The binder, a nanobody, covers a mostly helical surface of adenylate kinase from the Parcubacteria group, where nonpolar side chains lie among lysines and glutamates. All structures and outcomes here are model predictions, and experiments might show something different.

Target sequence: MKQSKILNIFLLGLSGAGKGSQALLLKSKFSLELINTGDLLRAIAENKTVFGQKLSAALKKGHLAPNWLTNYLWLNKLLYIPLNKGVILEGSPRSLEQATLLTEVFNWLGRTNYRAIYLKVSEKEVTKRLLARRICTNCGKIVSLELNPTLKKCPYCGGKLKCRADDTPDAIKNRIAFFHKEVKPVISYFQKQKRLIEINGEGTMEEVHYRILASLKSIK

Starting nanobody: QVQLVESGGGLVQSGDSLRLSCTASGRFSGFIAVGWYRQAPGKRRELVADILNERYIDYADSVKGRFTISRDNTKDTVYLQMNSLKPEDTAVYYCNALSKQNLKSYWGKGTQVTVSS

Here is the predicted structure of the unmutated complex.
């Protein structure tokens, strides 16, 4: 059976590893369609339904959403993406169950040119980044307090800054623990298939992006 | 809002050269990547060449050795020198810039390049 050459990417790594920024850069570079399951889950969690409130409570503690919900969300998005358009997934897969379903679906669709990119950042650095992270309530831009710890207002629009609800020390600890329990097997899964690309995720956004691009070019 | 304006397209014969220019309304120093994409009739838009972080240049395999991308920060302009043009190079060529600040792509309106055999 003839295999597609269209690039598909699954971004893996700890929360705070820079996956979101790299997803946007790769989306632009390769004209990919981005599916961000974390954003989809957070949007559902904002609903005032019993379901939304239950999800919100779990996410605030740094717990994972159920596999069935996460799988539904990326599947629903994937169904409407033309096969001649590559896909980049961020926020999934987050468990071995999700990874096996994802590869089964991609292989069935003929989307066989896929790679998992693991952005490696130390737990100490991830924790530092997340504790310093703020979101502007007016324009929605993410701001880091690492270089400007006294900053009180958004430097872009003057709006108020707030912490993301799941960037508390306890929630960060829980997300790190779940990464080791649930995501590390996913990394091994793709490594055994020779589909894993490990990238040093420390340094500037531009340096990390270049490392990803160089690694993708070395794969013929 | 960032505006990108392309110029230099036209009708040429196979083997000819053209030089495309793209000028930004803002300073290019605020962009992580600038470059050129093209779209032929009935085909998807594809990368032709780009410059990442003012230093890393990438070319599509189909244009390597024939096309050269460069930028002039004093004029906030990116150029695409297209040599040894082929009918397969016929497309609308789009300037693209990716903002460092918000990671959004900005596109020009495009300029038509037509290469007759």
């Amino acid at each position: 059976m003839k295999q597609s050459k269209i690039l598909n990417i699954f971004l893996l790594g700890l929360s705070g590893a820079g996956k979101g920024s790299q997803a946007l850069l790769l989306k632009s570079k390769f004209s990919l369609e981005l599916i961000n399951t974390g954003d989809l889950l957070r949007a559902i969690a904002e609903n005032k339904t019993v379901f939304g409130q239950k999800l919100s409570a779990a996410l605030k503690k740094g717990h994972l959403a159920p596999n069935w919900l996460t799988n539904y969300l990326w599947l629903n998005k994937l169904l409407y993406i033309p096969l001649n358009k590559g896909v980049i997934l961020e926020g999934s897969p987050r468990s071995l169950e999700q990874a096996t379903l994802l590869t089964e679906v991609f292989n069935w669709l003929g989307r066989t040119n896929y790679r998992a990119i693991y952005l490696k950042v130390s737990e100490k650095e991830v924790t530092k980044r997340l504790l310093a992270r703020r979101i502007c309530t007016n324009c929605g831009k993410i701001v880091s307090l690492e270089l400007n710890p006294t900053l009180k207002k958004c430097p872009y629009c003057g709006g108020k800054l707030k912490c993301r609800a799941d960037d508390t020390p306890d929630a960060i600890k829980n997300r790190i623990a779940f990464f080791h329990k649930e995501v590390k097997p996913v990394i091994s899964y793709f490594q055994k298939q020779k589909r894993l690309i490990e990238i040093n995720g420390e340094g500037t956004m531009e340096e990390v992006h270049y490392r990803i691009l160089a690694s993708l070019k070395s794969i013929k | 809002q960032v505006q990108l304006v392309e110029s230099g397209g036209g009708l040429v014969q196979s083997g000819d050269s053209l030089r495309l220019s793209c000028t930004a309304s803002g300073r290019f120093s605020g962009f992580i990547a600038v470059g050129w994409y093209r779209q032929a009739p009935g085909k998807r838009r594809e990368l032709v060449a780009d410059i990442l972080n003012e230093r890393y240049i990438d070319y599509a395999d189909s244009v390597k050795g024939r096309f050269t991308i460069s930028r002039d920060n004093t004029k906030d302009t990116v150029y695409l020198q297209m040599n040894s043009l082929k009918p397969e190079d016929t497309a609308v060529y789009y300037c693209n810039a990716l903002s460092k600040q918000n990671l959004k792509s900005y596109w020009g309106k495009g300029t038509q390049v037509t290469v007759s055999s």

Both chains are numbered sequentially, with no antibody numbering scheme. Each variant is built on and compared with the incumbent, the best design so far. Mutations are always in the binder, and the contact partners named are in the target.

Q: What happens with Y56->F in CDR2 and Q101->G in CDR3?

A: The variant is predicted to bind far more weakly and is discarded. Y56 rests on Y210 and Q101 on Y156, but the variant cannot be placed reliably. A lost hydroxyl or a floppier loop could be responsible.

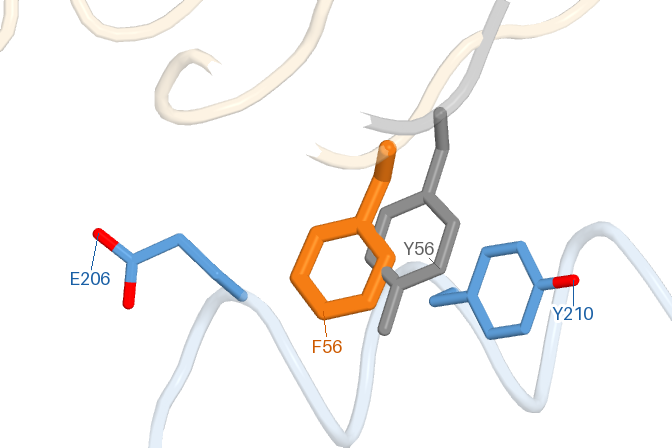
Y56->F near target E206 and Y210, with the old side chain gray, the new one orange and target residues blue. The close-ups each come from a single predicted structure, whose polar contacts are dashed; only those that persist from model to model count as bonds in the text.

Q: How do L103->F and S105->F, both in CDR3, fare?

A: Predicted binding falls sharply, so the incumbent stays. L103 nestles against S21, L24 and M205, while S105 hydrogen-bonds to S28. No dependable pose emerges with the phenylalanines. The rings may be too bulky, and the one at 105 cannot make serine's hydrogen bond.

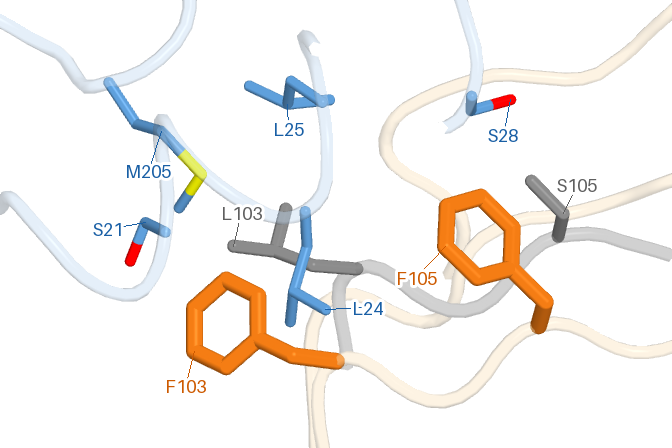
L103->F and S105->F beside target S21, L24, L25, S28 and M205.

Q: What about K100->R and Q101->A in CDR3?

A: This variant is predicted to bind more tightly and becomes the incumbent. R100 keeps the lysine's salt bridge to E206, while A101 gives up glutamine's contact with Y156. Arginine's broad charged group may suit the carboxylate better, though neither mutation is tested alone.

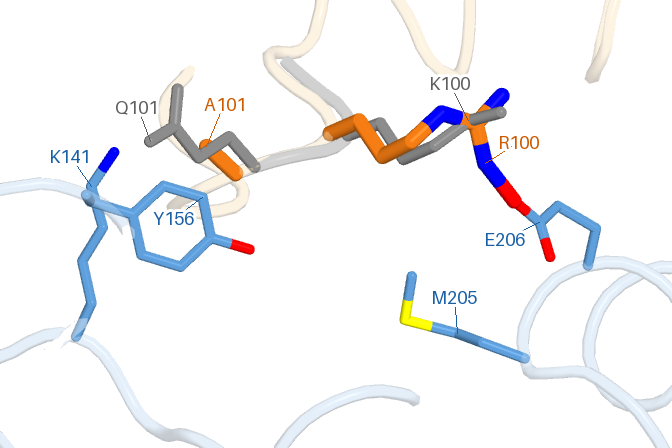
K100->R and Q101->A with target K141, Y156, M205 and E206.

Q: What comes of L52->D in CDR2 together with L103->F?

A: Much weaker binding is predicted, and both are dropped. L52 lies against H209 and Y210, and L103 fills its patch by M205. The variant's position is too uncertain to read new contacts, but a charge replacing leucine near E206 could be costly, as could the larger ring.

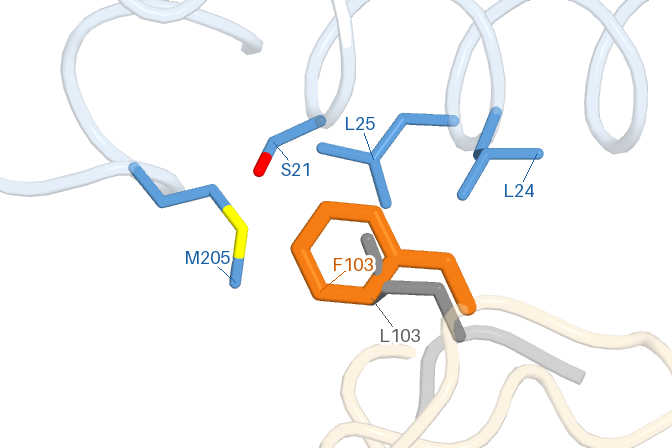
L103->F, laid onto the earlier design's pose, with target S21, L24, L25 and M205.

Q: And D50->S in CDR2 with L103->F?

A: This pair is also predicted to bind far more weakly and is set aside. D50 forms a salt bridge with K29, which serine cannot do, and again no reliable pose is found. L103->F is common to three such results, making it suspect, although it never appears alone.

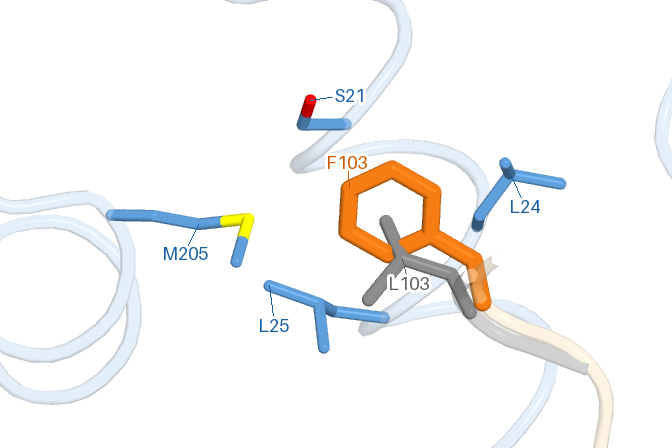
L103->F near target S21, L24, L25 and M205, with the variant overlaid on the earlier pose.

Q: What does L98->I do in CDR3?

A: It is predicted to tighten binding and is carried forward. Isoleucine touches L25 and S28 just as leucine does. Elsewhere, binder I32 gains contact with M205 and S105 loses its hydrogen bond to S28. Branching closer to the backbone may settle the nonpolar surfaces together more snugly.

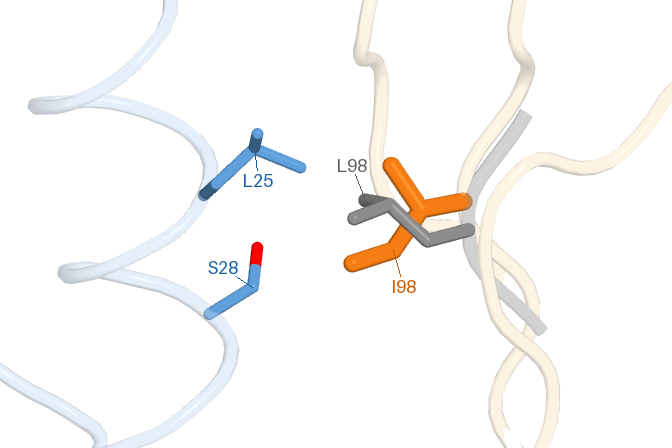
L98->I against target L25 and S28.

Q: How does L103->M compare?

A: The variant is predicted to bind more weakly, so leucine remains. Methionine keeps L24 and M205 but trades S21 for L25, and binder S105 regains its bond to S28. A flexible, unbranched chain may fill this spot less well than leucine.

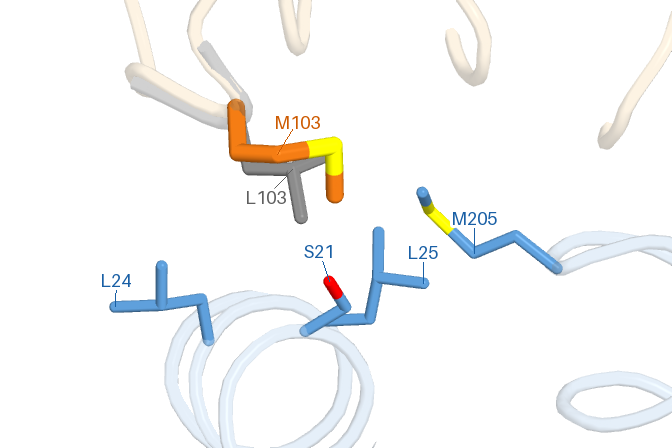
L103->M among target S21, L24, L25 and M205.

Q: What follows from L52->S and N53->S in CDR2, plus S105->E?

A: Predicted binding is much weaker, and the incumbent stands. Position 52 leaves H209 and Y210 to hydrogen-bond with K29, S53 only grazes E206 and Y210, and E105 leans on S28. Binder R55 and Y56 pick up Y210 and L213 respectively, while framework Y37 loses its bond to the K29 backbone. Losing leucine's nonpolar cover is a plausible cause, though three mutations share the result.

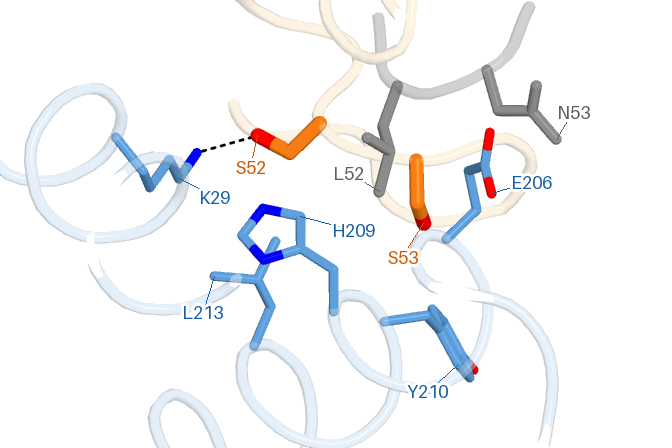
L52->S and N53->S with target K29, E206, H209, Y210 and L213.

Q: Where do Y56->N and L103->I lead?

A: They lead to far weaker predicted binding, and neither is kept. N56 still touches Y210, while I103 exchanges S21 for L25, as methionine did. Binder A101 reaches Y156 and S105 bonds to S28. The contacts alone do not explain so large a drop, but losing an aromatic face and reshaping residue 103 may both loosen the fit.

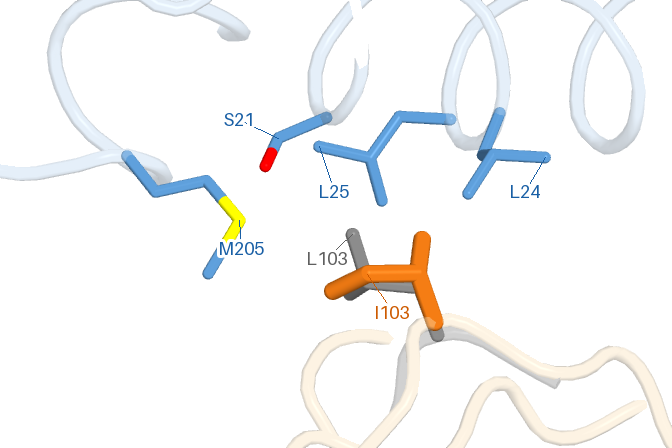
L103->I beside target S21, L24, L25 and M205.

Q: What is the effect of K104->E in CDR3?

A: Predicted binding is essentially unchanged, so the incumbent is retained. Neither lysine nor glutamate holds a steady contact here, although binder A101 now touches Y156. With no partner engaged, reversing the charge seems to matter little.

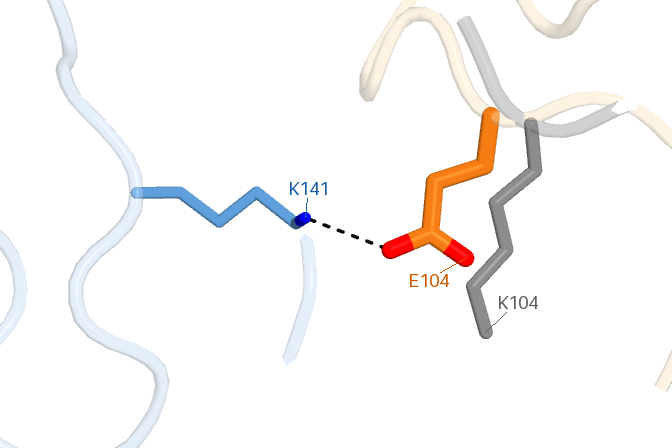
K104->E with target K141.

Q: How do N53->G in CDR2 and N102->T in CDR3 work out?

A: Tighter binding is predicted, making this the new incumbent. Position 102 goes from brushing L24 to resting on K141. G53 gives up most of asparagine's contact with E206, which binder L52 takes up. Binder A101 touches Y156, and Y37 loses its bond to the K29 backbone. The gain could come from threonine's new contact, from glycine letting CDR2 settle, or from both.

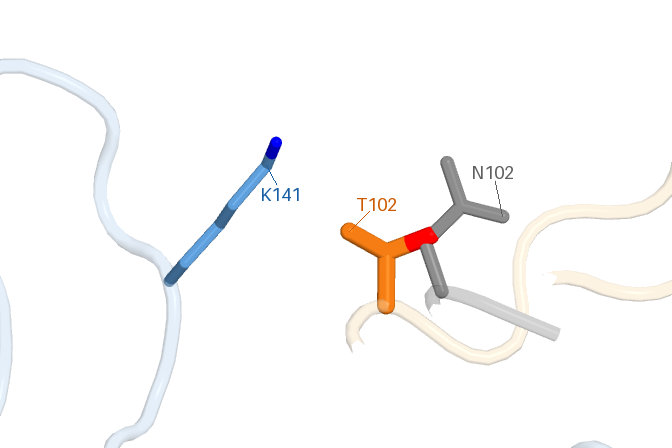
N102->T next to target K141.

Q: What about A33->V in CDR1 with K104->E and S105->E?

A: The trio is predicted to bind more tightly and takes over as incumbent. E104 forms a salt bridge with K141, where K104 had no steady partner. V33 just reaches L25, E105 skims S28 as serine did, and binder T102 adds Y156. Since K104->E made little difference earlier, its bridge may depend on T102 or the accompanying mutations positioning the loop.

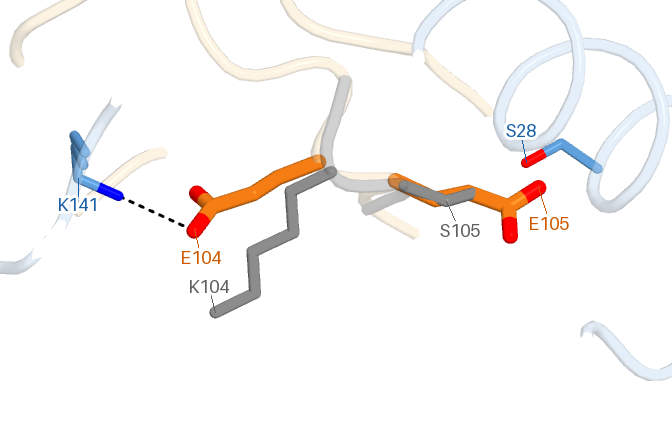
S105->E and K104->E with target S28 and K141.

Q: What happens when D50->N, R100->N and L103->R are combined?

A: The variant is predicted to bind far more weakly and is rejected. D50 pairs with K29, R100 pairs with E206, and L103 sits against S21, L24, L25 and M205. No trustworthy pose is obtained, plausibly because two salt bridges are removed and a charge enters a largely nonpolar patch.

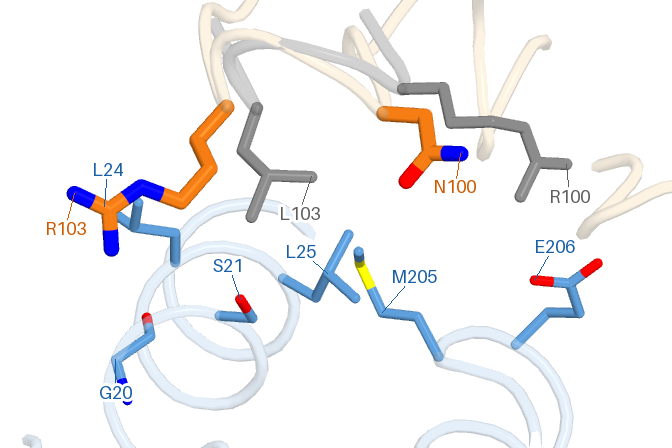
L103->R and R100->N, superimposed on the earlier design's pose, near target S21, L24, L25, M205 and E206.

Q: How do I98->A and S99->T in CDR3 perform?

A: Predicted binding weakens, so neither is adopted. Alanine loses isoleucine's contact with L25, position 99 has no steady partner before or after, and binder Y56 gains E206. A gap left over L25 is the likelier cause.

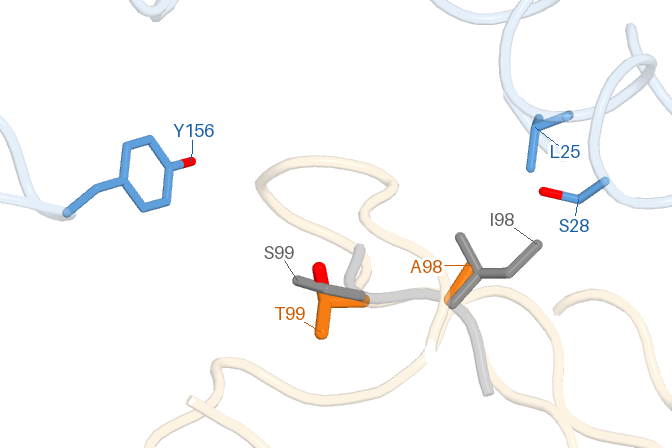
I98->A and S99->T with target L25, S28 and Y156.

Q: What does I32->M do in CDR1?

A: It is predicted to bind more weakly, and isoleucine stays. Methionine touches the same L25, M205 and E206, but binder T102 loses K141. The longer chain may nudge CDR3 aside, though the local contacts show no clear defect.

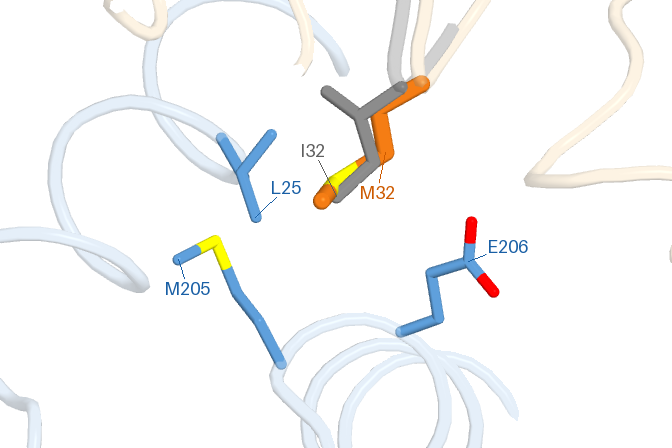
I32->M against target L25, M205 and E206.

The best design overall carries A33->V, N53->G, L98->I, K100->R, Q101->A, N102->T, K104->E and S105->E. It has a confidently modelled interface and is predicted to bind far more tightly than the starting nanobody.

Final sequence: QVQLVESGGGLVQSGDSLRLSCTASGRFSGFIVVGWYRQAPGKRRELVADILGERYIDYADSVKGRFTISRDNTKDTVYLQMNSLKPEDTAVYYCNAISRATLEEYWGKGTQVTVSS

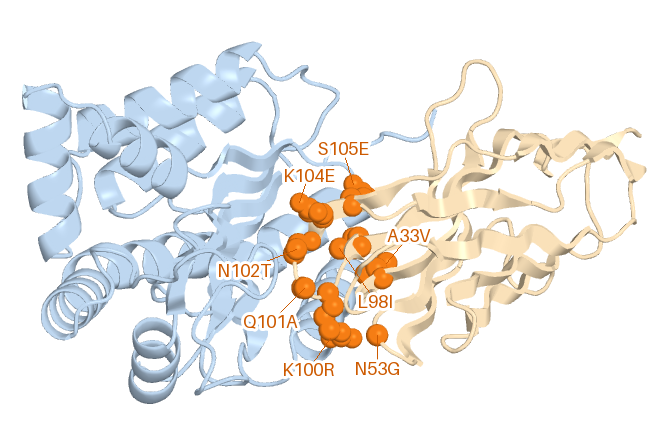
The whole final complex, with the target pale blue, the binder pale orange and side chains that differ from the start as orange spheres.

For this target, the predictions favor branched nonpolar side chains at the center: binder I32, I98 and L103 over the patch around target L24, L25 and M205. Binder L52 and Y56 extend that cover to target H209 and Y210. Around it, they favor complementary charges, with binder D50 and D58 facing K29 and K217, R100 facing E206, and E104 facing K141, alongside T102 on K141 and Y156.

The predictions argue against methionine at binder 32 or 103, and every variant replacing L103 fares worse. Shrinking I98, making L52 polar, replacing Y56 and removing the charges at 50 or 100 also look best avoided, although that evidence comes only from combined mutations.